Side-chain substitutions in a minibinder against a TY-Chap domain protein

The starting design was a 90-residue minibinder with two helices, modelled against a TY-Chap central domain-containing protein from an Actinomycetes bacterium. Its first helix lay across the target's strands and supplied most of the interface, while the end of its second helix met a target loop. All structures and outcomes here are computed predictions, with no experiments behind them.

Target sequence: MSDKEIVAGKVERYLKEIFPSAQKKAEGQFSVAFESTRIWIYIEDGQIPKLEKTKAWHLKHDIPKILVKVWATILVGAPRSPGLFKWVATEGQNWMLGGTRVVLGDDGECTLLFVYTMSGETLDPGEFKNGVMSVATTANHLDDIAQEKFGGKRFTDLKTEDLK

Starting design: NEKLHEKYDKLSDRLILLDIKDFMLQDDLEDTEATIRRLEANGAGDDQDYLERLKAKAKLIRRKLKKVRKQITQTRKQMAETWAQMKAAQ

Here is the predicted structure of the unmutated complex.
Amino acid sequence: MSDKEIVAGKVERYLKEIFPSAQKKAEGQFSVAFESTRIWIYIEDGQIPKLEKTKAWHLKHDIPKILVKVWATILVGAPRSPGLFKWVATEGQNWMLGGTRVVLGDDGECTLLFVYTMSGETLDPGEFKNGVMSVATTANHLDDIAQEKFGGKRFTDLKTEDLK
Amino acid sequence: NEKLHEKYDKLSDRLILLDIKDFMLQDDLEDTEATIRRLEANGAGDDQDYLERLKAKAKLIRRKLKKVRKQITQTRKQMAETWAQMKAAQ
């Protein structure tokens, strides 16, 4: 059983204790509804360092090889604007765990996420719960605020006609 | 190298958008098919046109899901290949 499979099994157990209705979408991918948003959890290989000194540092300090990435929607299909990007880079970073991120879609639109990444190998139930709940509650809090400012759709308001 | 990392990041973002689309289409399909089953079980009678429109809608959603899932599979494959290339370049 690979390290990635071991971490995925652990995450599934922890997630089901918090949200019994959580869905396994694929190997290493989970999803669950929370109020007006939806949470996804990806089990990913760790980032490959670009710099030789960073690579040496990762080896020296046993930097985690498996990541648990938790993300939730804030807005889908919001018009791009300098104000939105500034908000994401500033106001969206004032949270203790995690922060906002933009994913650029096709011409003129973007998706706003709240994202928090944890180490997979050393993850315990308390850390997982804190991280998942931080993403869930913060994304849910921010989605109304961001929609009023920038448009787009909260996840719960999204319809298949809105998808491109 | 930097181009491989940029490619991987773009593919990761594409996967996020595709997973949102897949979820929405699957949810719509499940709702549509549940309504079809209810009408067929209780007799559509007076709602025959509506039932046929729902069946057409379900067929369209299934076609869109097939396309999205093919794109997801291809995106995941490309991500794995790009990651392997980055690892090999180390």

The first design carried L17Q/D19E in the first helix, where L17 touched target V103 and D19 hydrogen bonded to target Y42. Predicted affinity fell. Q17 still reached V103, and E19 traded the hydrogen bond for a salt bridge with target K25. Either that trade or a polar amide against valine could have been responsible.

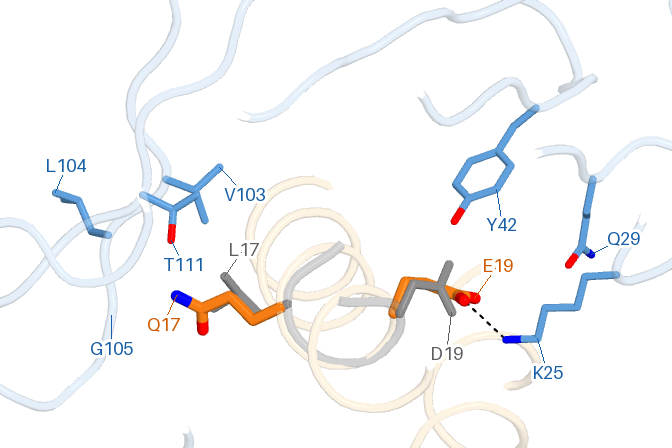
L17Q/D19E near target K25, Y42 and V103, with old side chains in gray, new ones in orange and target residues in blue. Each close-up shows one of several predicted models, with close polar atoms joined by dashes; the description keeps to bonds found in a majority of the models.

I20R/M86V replaced I20, which sat against target W40 and W71, and M86, which met target I48 from the second helix. This design was predicted to bind far worse than the start. V86 kept its contact, while R20 lost W71 and hydrogen bonded to target T111. Putting a charge among hydrophobic residues was the likely cost.

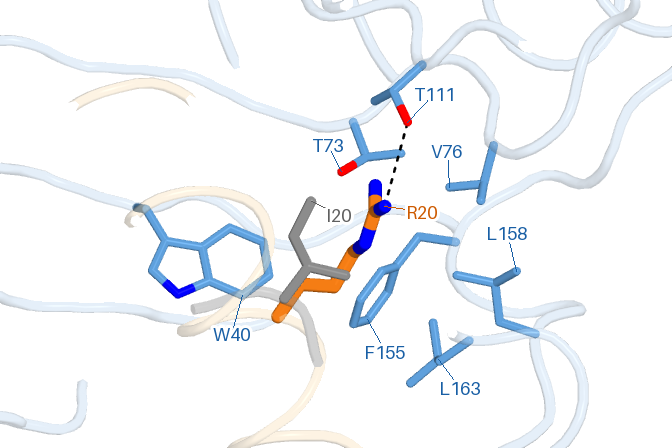
I20R among target W40, V76, T111 and F155.

Next came H5E/M24Y. H5 had touched target K50 and hydrogen bonded to the I48 backbone, and M24 had nestled among target F155, L158, K159 and L163. Predicted affinity dropped. E5 exchanged its backbone bond for a salt bridge with K50. Y24 kept its neighbors and bonded to the L158 backbone, but binder K21 and F23 lost contacts nearby, perhaps crowded by the ring.

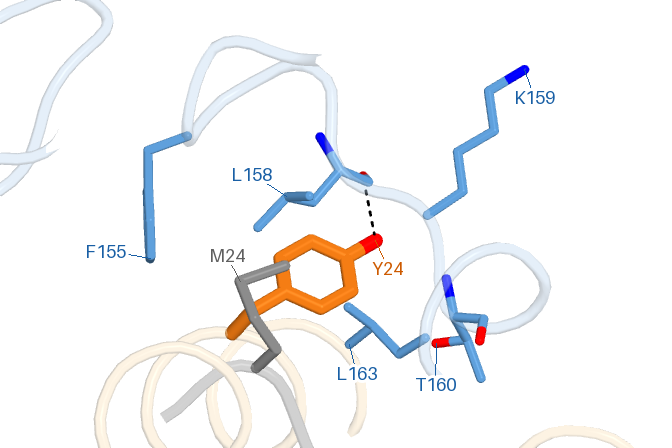
M24Y beside target F155, L158, K159 and L163.

H5F/D19E changed the residues that hydrogen bonded to the target's I48 backbone and Y42. The result was predicted to bind worse. F5 rested against target K50 and E19 paired with target K25, but both original bonds were gone, and the new contacts apparently did not compensate.

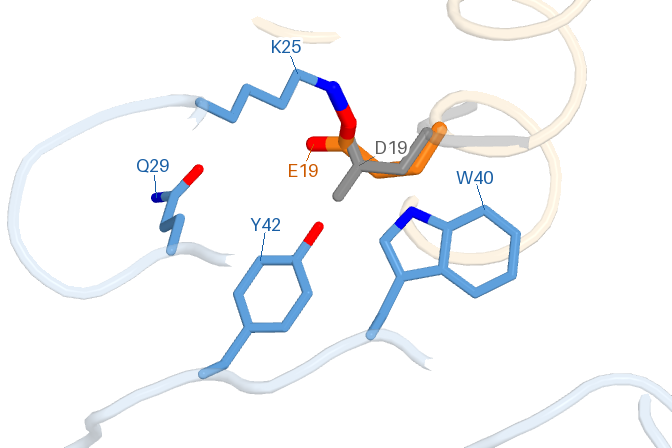
D19E near target K25 and Y42.

I20H/Q90E altered the isoleucine against target W40 and W71 and the terminal glutamine against target I48 and K55. Predicted affinity fell. H20 hydrogen bonded to target T73 but lost W71, as did binder I16, and E90 lost K55. As with arginine, a polar group at position 20 seemed a poor match for the tryptophans.

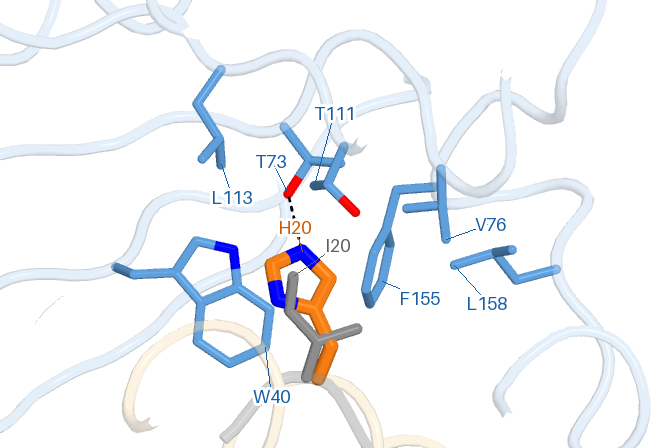
I20H among target W40, T73 and F155.

In M86P/K87R, the old methionine had leaned on target I48 and the lysine had only grazed it. The design was predicted to bind worse. P86 made no lasting contact, R87 reached target K50, and binder H5 lost its hold on that loop. Proline may have disturbed the end of the helix.

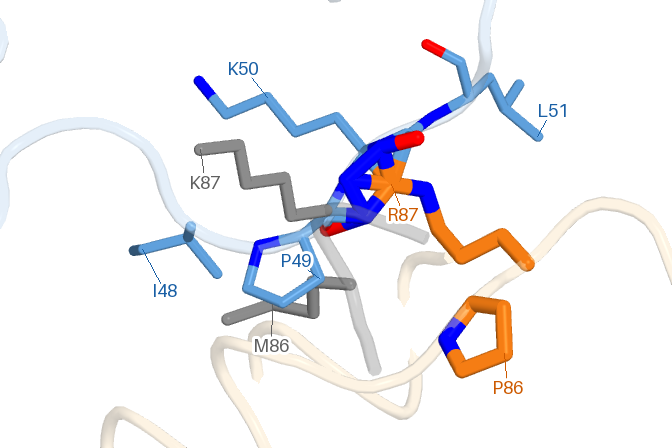
M86P/K87R near target I48 and K50, with the old binder laid onto the new pose.

D13E/D28Q lengthened two first-helix side chains. D13 had formed a salt bridge with target R101, and D28 a hydrogen bond with target T160. Predicted affinity was essentially unchanged, and the starting design was kept. E13 preserved the salt bridge, which probably explained its tolerance, while Q28 touched T160 without the hydrogen bond.

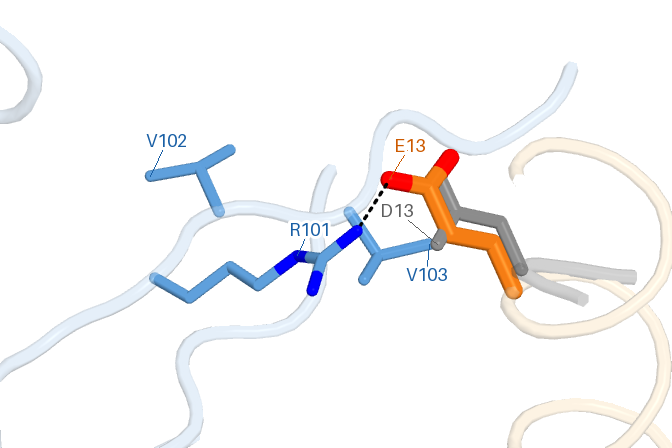
D13E beside target R101 and V103.

I16D/M24L replaced I16, which lay against target Y42, W71 and L113, and M24, in the target patch around F155 and L158. Predicted affinity went down. D16 gained a salt bridge with target K69 but lost Y42, and L24 no longer reached target K159. Stripping water from a carboxylate on this largely nonpolar surface may have cost more than the salt bridge returned.

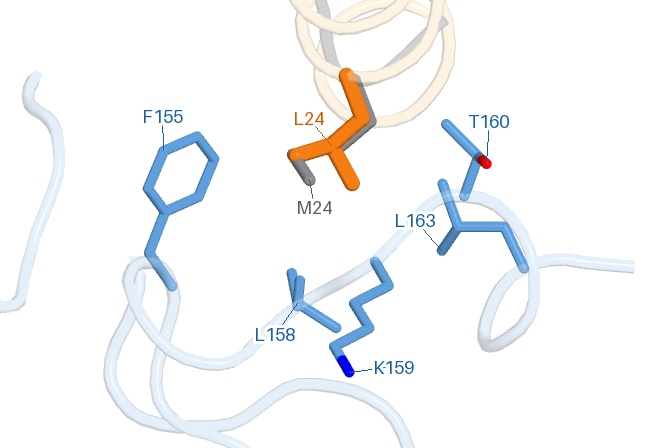
M24L beside target F155, L158, K159 and L163.

D13Y/L15M changed the salt-bridge partner of target R101 and a leucine that only brushed target Q29 and Y42. The pair was predicted to bind worse. Y13 touched only target V103, M15 had no stable partner, and binder R76 lost its hydrogen bond to target Q29. The missing charge opposite R101 was a plausible cause.

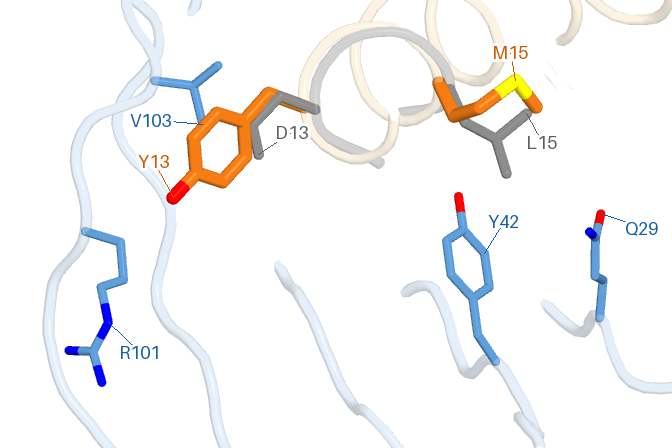
D13Y/L15M near target Q29, Y42, R101 and V103.

I16M/W83Y altered the isoleucine on target Y42, W71 and L113 and a second-helix tryptophan on target D45 and I48. Predicted affinity rose, and this became the best design so far, with both substitutions carried forward. Each kept its old neighbors, while M16 also reached target K69 and Y83 hydrogen bonded to the backbone of target G46. The gain could have come from methionine's flexible nonpolar chain, the new bond, or both.

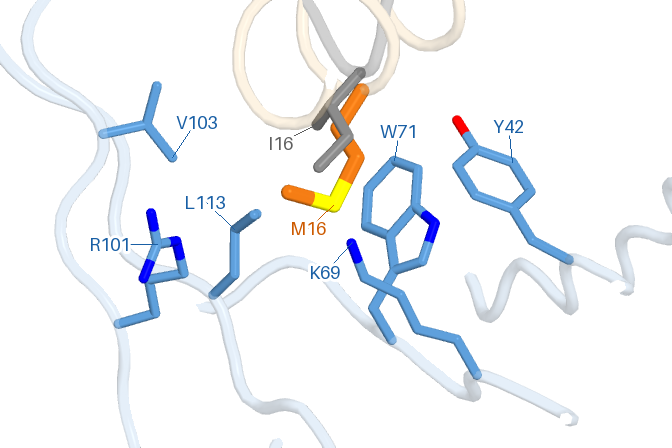
I16M among target Y42, K69, W71 and L113.

On that background, H5W/L17Q replaced the histidine at target I48 and K50 and the leucine now touching target V103 and T111. It was predicted to bind worse than the best design so far. W5 met target Q47 instead and lost the backbone bond, while Q17 lost T111. Both the hydrogen bond and the nonpolar contact may have mattered.

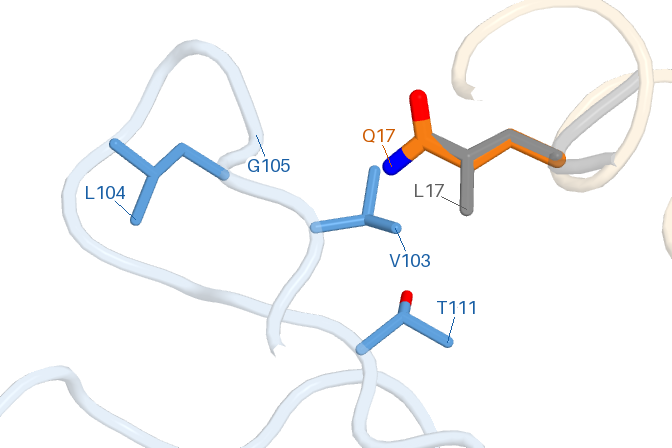
L17Q near target V103 and T111.

F23D/A80P changed a first-helix phenylalanine lying against target R38 and F155 and a second-helix alanine with no lasting target contact. The design was predicted to bind better, so both substitutions were carried forward. D23 formed salt bridges with target K25 and R38 and hydrogen bonds with target S31 and W40, and binder D22 also paired with K25. P80 stayed off the interface. A carboxylate suiting this basic, polar site was the likelier explanation, although neither substitution was tried alone.

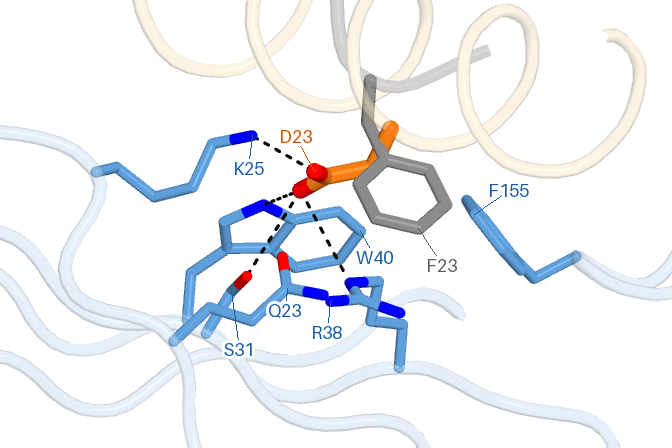
F23D among target K25, S31, R38 and W40.

D27N/Y83R followed. D27 had only skimmed target R38 and F155, while Y83 had touched target D45 and I48 and bonded to the G46 backbone. Predicted affinity stayed about level with the best design so far, and neither change was kept. N27 remained peripheral and R83 reproduced the tyrosine's contacts, suggesting that a ring was not essential there.

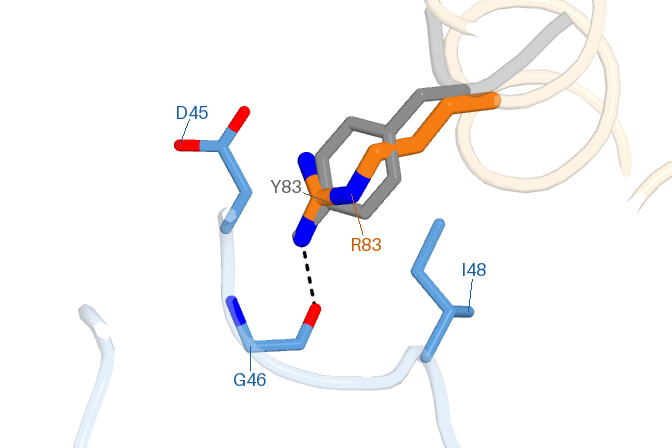
Y83R beside target D45, G46 and I48.

M16E/L25Q replaced the methionine on target Y42, W71 and L113 and the leucine on target T160 and L163. Predicted affinity fell. E16 made salt bridges with target K69 and R101 but lost L113, and Q25 hardly reached its former partners. As with aspartate, charge pairing at position 16 seemed a poor substitute for hydrophobic contact.

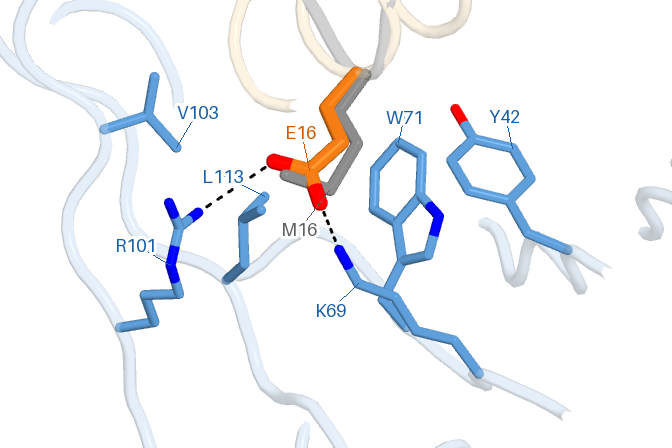
M16E among target Y42, K69, W71, R101 and L113.

D23N/Y83R changed the aspartate paired with target K25 and R38 and the tyrosine bonded to target G46. It was predicted to bind about equally well and was not adopted. N23 hydrogen bonded to target Q23, K25 and W40, binder D19 picked up a salt bridge with K25, and R83 kept the backbone bond. Hydrogen bonding at position 23 may therefore have mattered more than the charge itself.

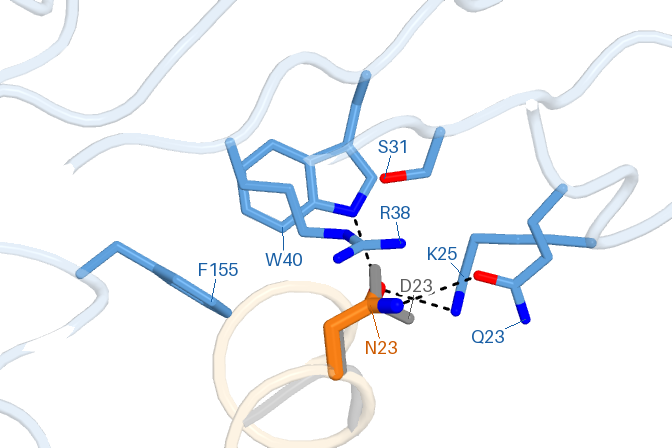
D23N among target Q23, K25, R38 and W40.

In L15F/D28E, the leucine had by now settled against target Y42, and the aspartate had bonded to the side chain and backbone of target T160. Predicted affinity hardly moved, and the pair was left out. F15 added contact with target Q29, while E28 kept its bonds but approached the like charge of target E161. Small gains and losses may have cancelled.

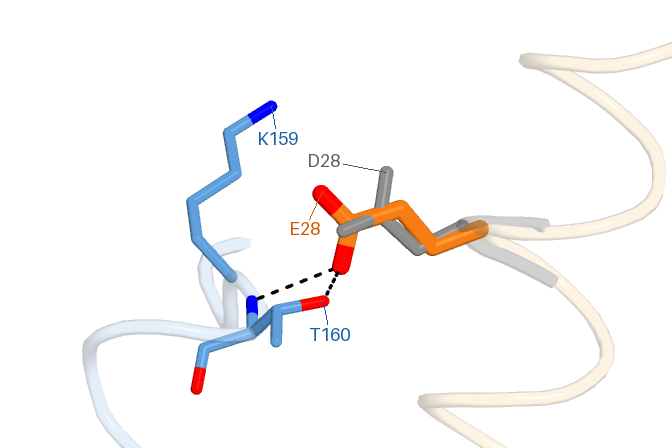
D28E beside target K159 and T160.

The best design overall carried I16M/F23D/A80P/W83Y. It was predicted to bind far better than the start, and its interface was modelled with confidence.

Final design: NEKLHEKYDKLSDRLMLLDIKDDMLQDDLEDTEATIRRLEANGAGDDQDYLERLKAKAKLIRRKLKKVRKQITQTRKQMPETYAQMKAAQ

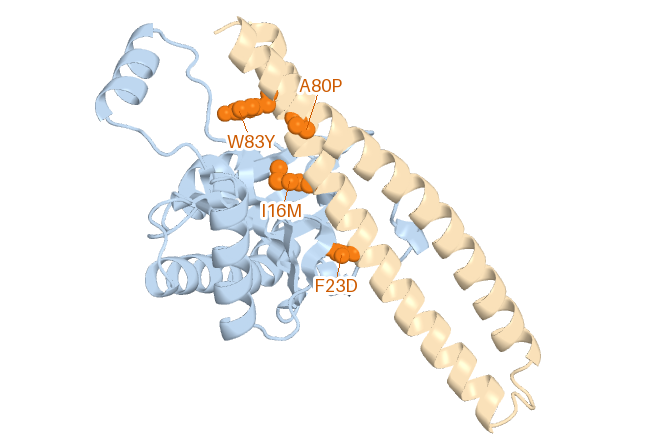
The whole final complex, with the target in pale blue, the binder in pale orange and side chains that differ from the start as orange spheres.

Taken together, the predictions favored a nonpolar center on the binder's first helix: M16 on target Y42, W71 and L113, L17 on target V103 and T111, I20 on target W40 and W71, and M24 among target F155, L158 and L163. Around it they favored matched polar groups: H5 bonded to the target's I48 backbone, an acid at 13 facing target R101, D19 bonded to target Y42, and aspartate or asparagine at 23 facing target K25, R38 and W40. On the second helix, they favored tyrosine or arginine at 83, reaching the target's G46 backbone, with M86 against target I48.

Since substitutions came in pairs, these position-by-position preferences remained inferences. The changes to avoid appeared to be charged or polar residues at binder positions 16, 17 and 20, loss of the polar bonds at 5, 13 and 19, and proline at 86. A new salt bridge was no guarantee of higher predicted affinity when it displaced a hydrophobic contact or an existing hydrogen bond.